# Editing a nanobody against an acylphosphatase

The surface covered by this nanobody was a helix and its neighbouring strands on an acylphosphatase from Erysipelothrix sp. It mixed charged, polar and hydrophobic side chains.

Target sequence: MKKLRIYVSGRVQGVGFRYTTYNLAHEIGNLGGLVRNLSDGRVYIEVTGHDIHVTKFLNALETSHSVVAQVDNIEVIEDPDIIVTDKFRIEGY

Starting nanobody: QVQLVESGGGLVQAGGSLRLSCAASGSTLSNRWMGWYRQAPGKQRELVAAITGAGITGYADSVKGRFTLSRDNAKNTVYLQMNSLKPEDTAVYYCNVGYKDSYWGQGTQVTVSS

Structure prediction before any mutation:
């Protein structure tokens, strides 16, 4: 079981990135957590799940580029205290 | 164009160890996703170990604690150290780079006898 806090920097707010993140989590499946915008311009993600599933999710985030969205940096922090959830959700549309 | 060459496979007794190598040319492996996959006869190819461009590693439950992925940037090579091998680890092992723009090697056979 992998439990991560993820901070994404770049052109990632107002460009559909939270929705893209939500769809990636559901396409991979068996992931819990959330995605939301931060006031400093970053996107915040919590993700929980099996090791390989979370690793695929991270890779999908690192390669999530579109005409308007660009990931410049991803900071990843392991946190065993994250409460596991059975759903991945979007916060703050 | 990226070219990948896997090596290090062979015949080994159960409980033994092997180290697989994936040497790349045409691009560096740093900052790139890399996955080790395996395929046994009659089965689908499965991801067993991976490293993201940011350097986060992950392992399938069936190999966690026994297999270790590492990189040698000076040799532009990634390794899969496989310890405590079991007959069910018998497969052709493939390395894959780039994920969505993926490049594959030709594979290396690992056979674990009981």
């Amino acid at each position: 079981m992998k439990k991560l806090r993820i901070y994404v920097s770049g052109r990632v707010q107002g460009v559909g990135f939270r929705y893209t993140t939500y769809n990636l989590a559901h396409e991979i499946g068996n992931l819990g957590g959330l995605v939301r915008n931060l006031s400093d311009g970053r996107v915040y993600i919590e993700v929980t799940g099996h090791d390989i599933h979370v690793t695929k999710f991270l890779n999908a985030l690192e390669t999530s580029h579109s005409v308007v969205a660009q990931v410049d940096n991803i900071e990843v922090i392991e946190d065993p205290d994250i409460i596991v959830t059975d759903k991945f959700r979007i916060e703050g549309y | 164009q990226v070219q990948l060459v896997e090596s290090g496979g062979g015949l080994v007794q159960a409980g033994g160890s092997l180290r697989l190598s994936c040497a790349a040319s045409g691009s560096t492996l740093s900052n790139r996703w890399m996955g080790w996959y395996r395929q046994a006869p009659g089965k689908q190819r499965e991801l067993v170990a991976a490293i993201t461009g940011a350097g986060i590693t992950g392992y399938a439950d069936s190999v966690k604690g026994r297999f270790t992925l590492s990189r040698d940037n000076a040799k532009n090579t990634v390794y899969l150290q496989m310890n405590s091998l079991k007959p069910e680890d018998t497969a052709v092992y493939y390395c894959n780079v780039g994920y969505k723009d993926s490049y594959w090697g030709q594979g290396t056979q690992v056979t674990v006898s009981s």

All structures and outcomes here were computed, not measured. Numbering runs sequentially along each chain, without an antibody scheme. Each step edited the best design so far, called the reference.

## 1. Gly58Phe

The nanobody's Gly58, in CDR2, grazed the target's Asp51, Ile52 and Thr55. There was reason to expect much weaker binding with phenylalanine there. No reliable pose emerged, perhaps because the ring had no room against the helix.

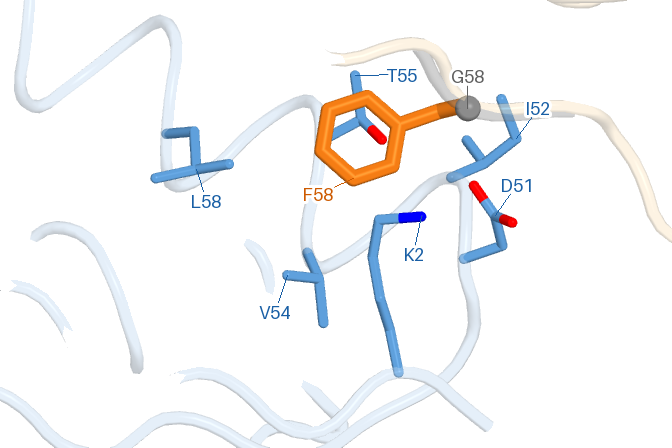
Gly58Phe overlaid on the earlier pose, with the old residue gray, the new one orange and target residues, including Asp51, Ile52 and Thr55, blue. In every panel, a dashed line is a polar contact in that particular model; the text follows the consensus of the predictions, so the two can differ.

## 2. Tyr99Glu

Tyr99, in CDR3, only brushed the target's Asn59. Relative to the reference, Tyr99Glu made a better predicted binder, and it was kept. Glutamate touched Asn59 just as lightly, so the contacts did not explain the gain.

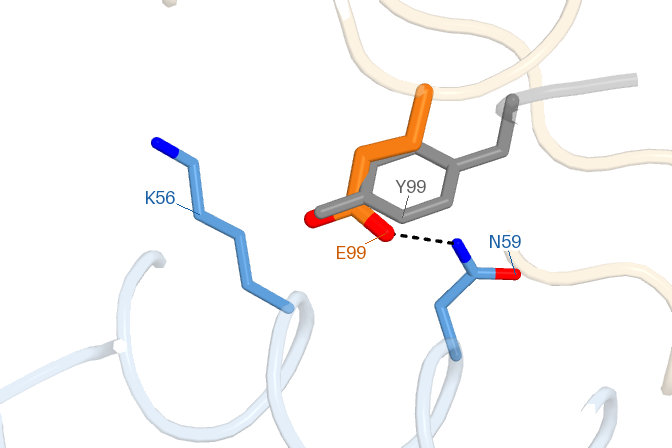
Tyr99Glu near the target's Lys56 and Asn59.

## 3. Trp33Leu

Trp33, in CDR1, rested against the target's Asn59. With leucine in its place, predicted engagement waned sharply. The complex could not be modelled with confidence, suggesting that the broad indole ring gave support that leucine could not.

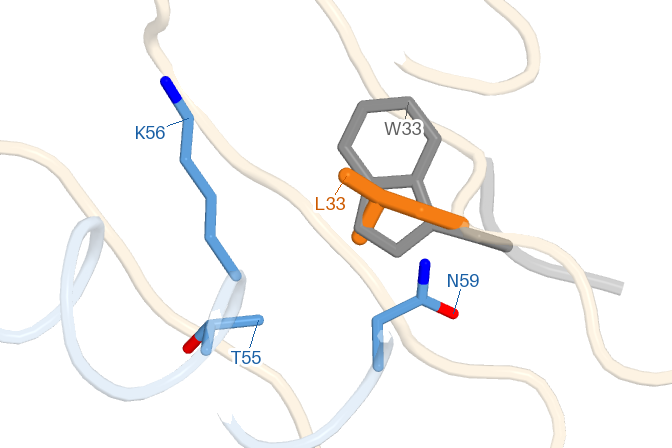
Trp33Leu with the target's Thr55, Lys56 and Asn59.

## 4. Glu99Leu

The newly installed Glu99 lay at the fringe of the target's Asn59. The leucine variant was predicted to be a far weaker binder and had no dependable pose. Both tyrosine and glutamate can form hydrogen bonds, so a purely hydrophobic side chain may have suited this polar spot poorly.

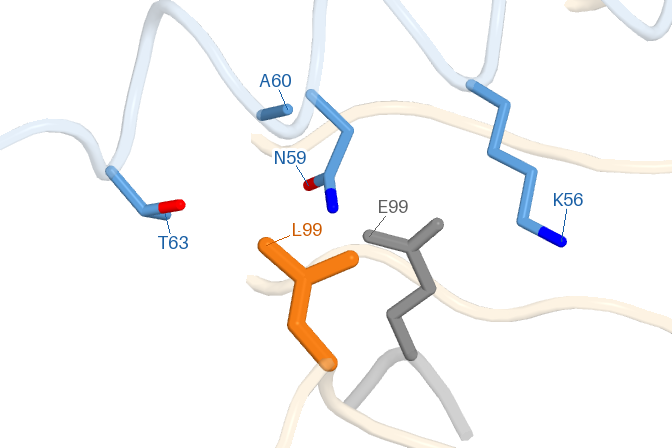
Glu99Leu near the target's Lys56, Asn59 and Thr63.

## 5. Trp33Tyr

This edit put a different aromatic in place of the tryptophan lying against the target's Asn59. The modelled variant underperformed the reference by a wide margin. Its placement was uncertain, and aromatic character alone apparently could not replace the larger ring.

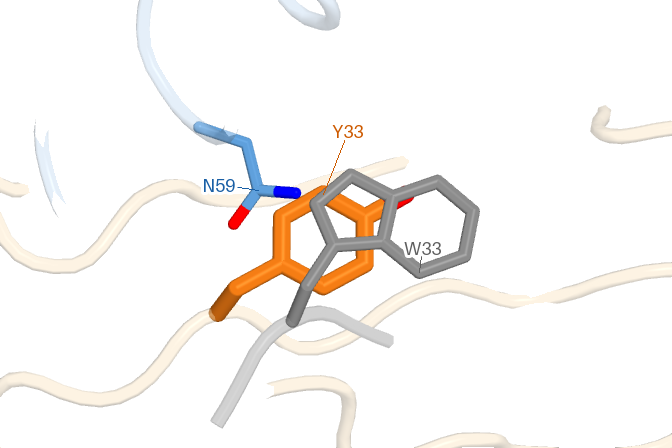
Trp33Tyr beside the target's Asn59.

## 6. Thr52Leu

Thr52, in CDR2, leaned on the target's Asn59 and hydrogen-bonded to its Glu62. Leucine was expected to make binding much weaker. No trustworthy pose was found; losing the hydroxyl and adding bulk could both have contributed.

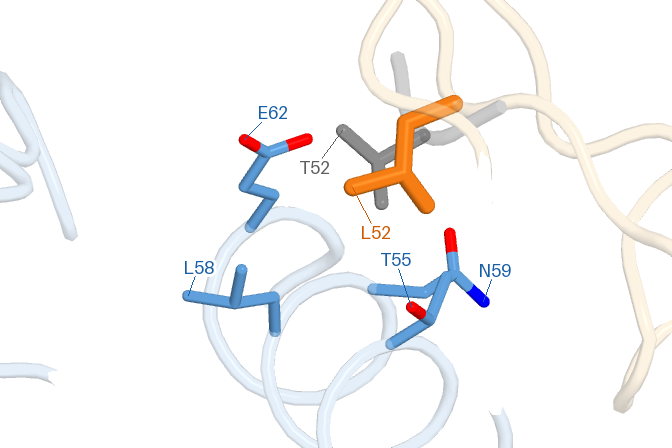
Thr52Leu among the target's Thr55, Leu58, Asn59 and Glu62.

## 7. Thr52Met

Flexible methionine next replaced the threonine that contacted the target's Asn59 and Glu62. It made a far poorer predicted binder than the reference, again without a settled pose. Together with leucine, this suggested a need for something small and polar.

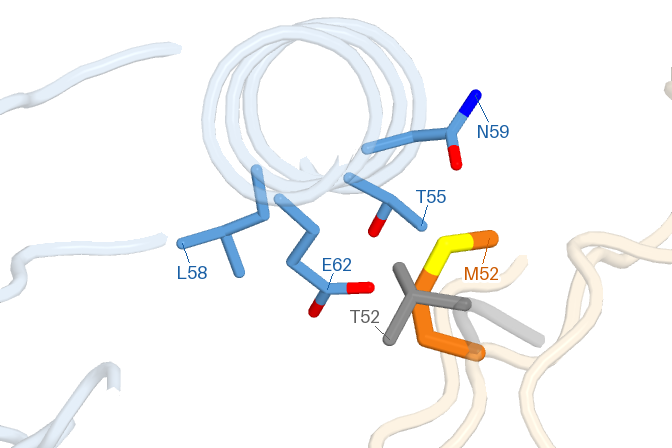
Thr52Met overlaid on the earlier pose, near the target's Asn59 and Glu62.

## 8. Ala54Val

Ala54, in CDR2, hydrogen-bonded through its backbone to the target's Glu62. Modelled engagement intensified with valine, and this variant became the reference. Valine kept the bond and nestled against the target's Leu58 and Glu62, probably burying more hydrophobic surface.

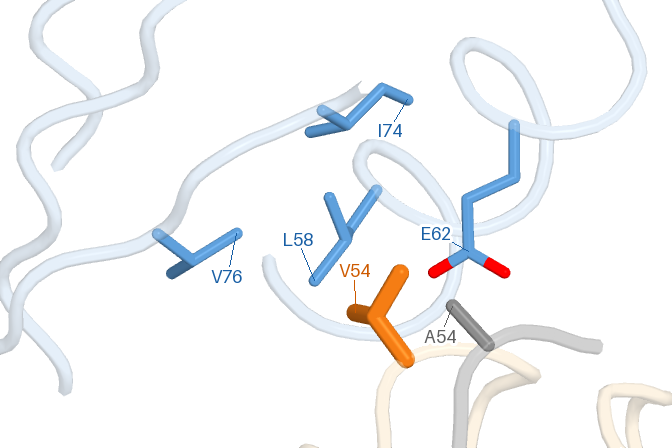
Ala54Val with the target's Leu58, Glu62, Ile74 and Val76.

## 9. Gly58Ser

Gly58 now skimmed the target's Lys2, Asp51, Ile52 and Thr55. The serine variant was a much weaker binder in the prediction. Serine pressed against Asp51 and Thr55 and hydrogen-bonded to the latter, but the nanobody's Tyr59 lost its backbone bond to Asp51, and its Asp61 lost a bond to the target's His50. Even a small side chain seemed to push the neighbouring segment out of place.

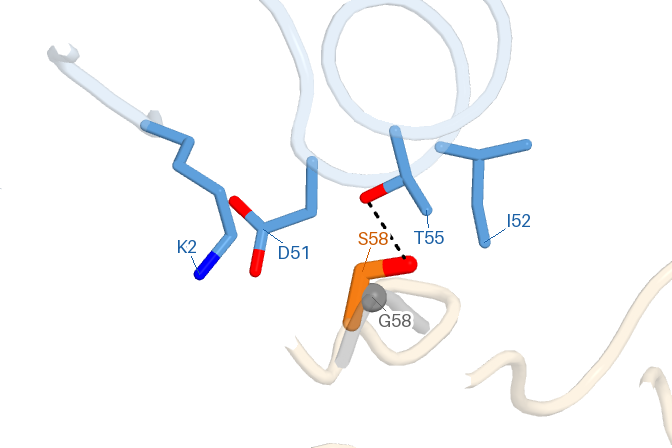
Gly58Ser with the target's Lys2, Asp51, Ile52 and Thr55.

## 10. Ala50Ser

Ala50, in CDR2, made glancing contact with the target's Thr55. With serine, the modelled binder performed much like the reference, which stayed unchanged. A new hydrogen bond to Thr55 perhaps only repaid the cost of taking the hydroxyl out of water.

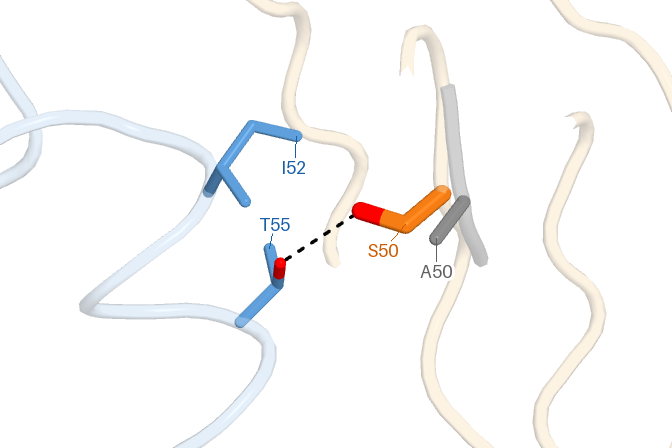
Ala50Ser beside the target's Ile52 and Thr55.

## 11. Ala50Pro

Proline then replaced the same alanine at the edge of the target's Thr55. There was reason to expect stronger binding, and the edit was carried forward. Proline sat against the target's Ile52 and Thr55, while the nanobody's Ile56 gained contact with Glu78 and its Ala60 with Ile52. The compact nonpolar ring probably improved the fit against the helix.

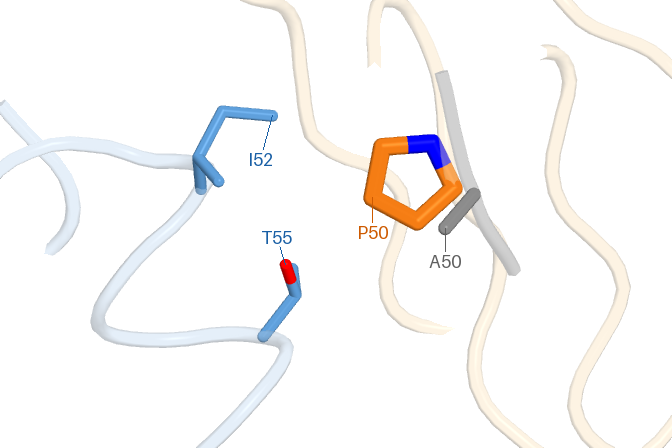
Ala50Pro beside the target's Ile52 and Thr55.

## 12. Gly58Thr

In the new reference, Gly58 lightly touched the target's Asp51 and Thr55. Threonine made the nanobody a far poorer predicted binder. No convincing pose resulted, consistent with too little space for a branched side chain.

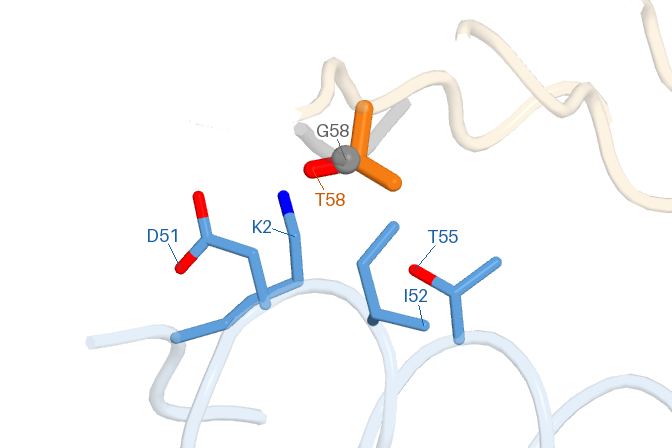
Gly58Thr near the target's Asp51, Ile52 and Thr55.

## 13. Gly53Asp

Gly53, in CDR2, made a backbone hydrogen bond to the target's Glu62. With aspartate, computed engagement fell steeply and the pose became unreliable. The added side chain may have distorted the loop while also bringing negative charge close to Glu62.

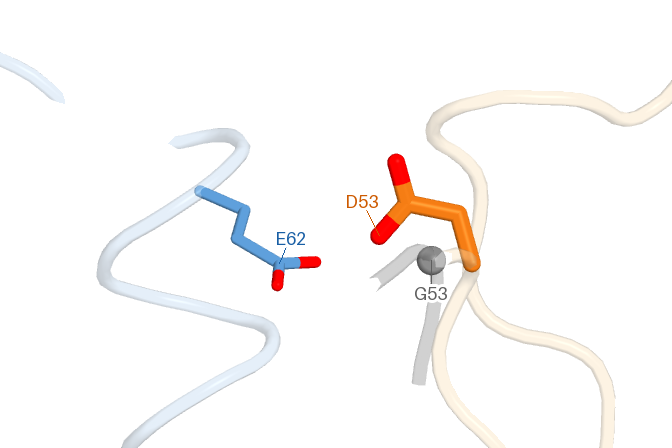
Gly53Asp beside the target's Glu62.

## 14. Gly53Asn

Aspartate's neutral counterpart replaced the glycine bonded to the target's Glu62. This variant was predicted to be a weaker binder. Asparagine touched and hydrogen-bonded to Glu62, but the nanobody's Thr52 and Val54 lost their bonds to it, and Trp33 lost contact with the target's Lys56. The milder setback suggested that charge had been part of aspartate's problem, with the loop favouring glycine regardless.

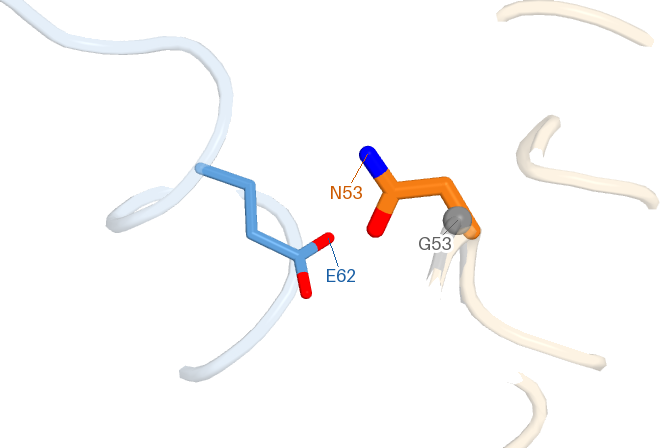
Gly53Asn beside the target's Glu62.

## 15. Gly58Tyr

Tyrosine took the place of the glycine grazing the target's Asp51 and Thr55. In the calculation, the variant fell far short of the reference and had no credible pose. Large or small, every side chain tried here had fared badly, suggesting that glycine let the backbone approach the helix closely.

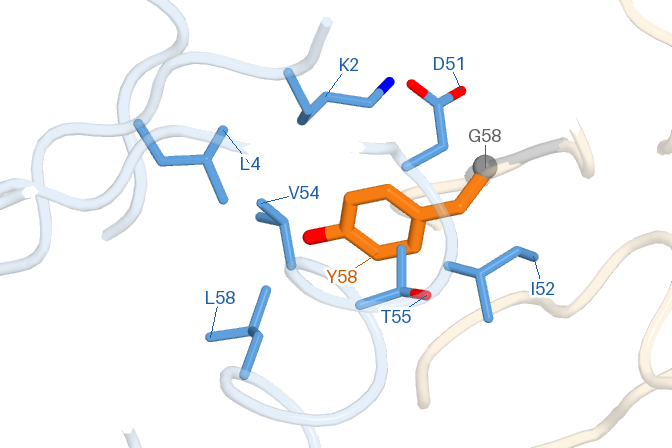
Gly58Tyr overlaid on the earlier pose, near the target's Asp51, Ile52 and Thr55.

## 16. Ile56Val

Ile56, in CDR2, lay against the target's Leu58, Val76 and Glu78. Valine was expected to make binding neither stronger nor weaker, and isoleucine stayed. Valine kept Leu58 and Val76 but lost Glu78; the nanobody's Leu47 and Ala60 also lost contact with the target's Lys56 and Ile52, respectively. The retained hydrophobic contacts were probably the more important ones.

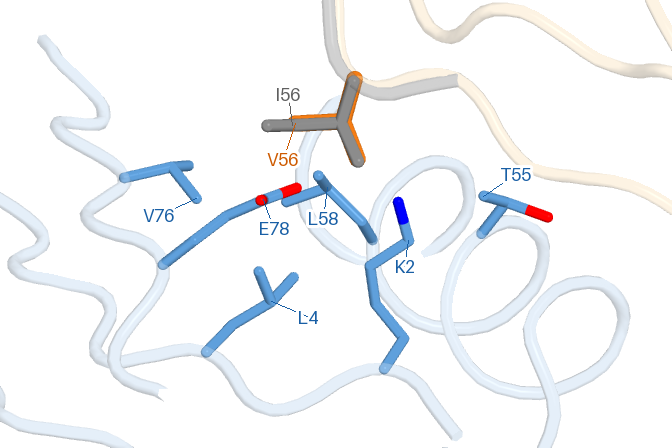
Ile56Val with the target's Leu58, Val76 and Glu78.

## 17. Trp33Tyr

Tyrosine was tried again, now that Trp33 spanned the target's Thr55, Lys56 and Asn59. Relative to the reference, it made a poorer predicted binder, though less drastically than in step 5. Tyrosine kept only Asn59, and the nanobody's Leu47 lost the target's Lys56. The smaller ring apparently covered too little of the helix.

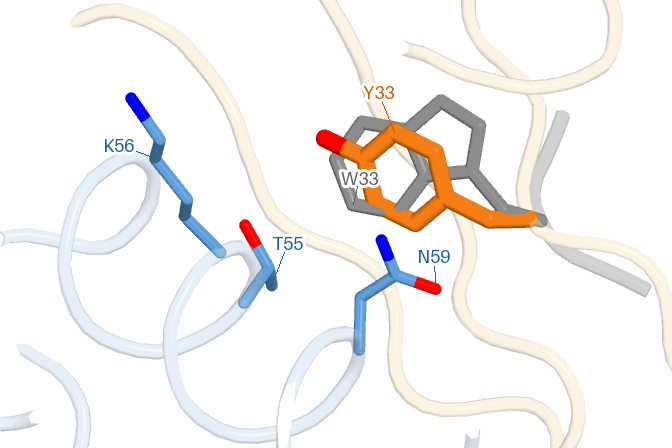
Trp33Tyr with the target's Thr55, Lys56 and Asn59.

## The best design

The reference from step 11 was the best overall, carrying Tyr99Glu, Ala54Val and Ala50Pro. It was predicted to bind far better than the starting nanobody, with a confidently modelled interface in which Glu99 hydrogen-bonded to the target's Asn59.

Final nanobody: QVQLVESGGGLVQAGGSLRLSCAASGSTLSNRWMGWYRQAPGKQRELVAPITGVGITGYADSVKGRFTLSRDNAKNTVYLQMNSLKPEDTAVYYCNVGEKDSYWGQGTQVTVSS

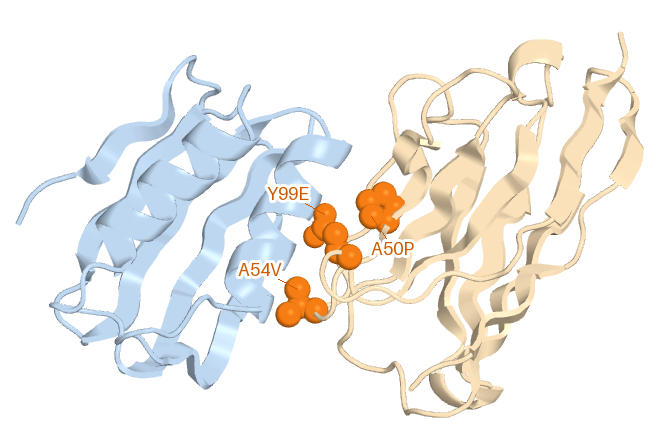
The final complex, with the target pale blue, the nanobody pale orange and the changed side chains as orange spheres.

## What this target wants

The predictions favoured a close fit to the helix, led by CDR2. The target's Glu62 was held by the nanobody's small, polar Thr52 and the backbones of Gly53 and Val54. Compact nonpolar residues did well nearby: Pro50 against the target's Ile52 and Thr55, Val54 against Leu58, and isoleucine or valine at nanobody position 56 against Leu58 and Val76.

Trp33 supplied a broad ring across the target's Thr55, Lys56 and Asn59, and glutamate was the best residue tried at nanobody position 99. The nanobody's Thr57 backbone bonded to the target's Lys2, its Asp61 to His50, and its Tyr59 backbone and Lys64 to Asp51, while Leu47 and Ala60 met Ile52. None of these supporting residues was edited.

On the nanobody, the predictions argued against replacing Gly53 or Gly58, shrinking Trp33, putting larger hydrophobic residues at 52, or placing leucine at 99. Above all, they disfavoured gaining a new hydrogen bond at the expense of those already anchoring the loop.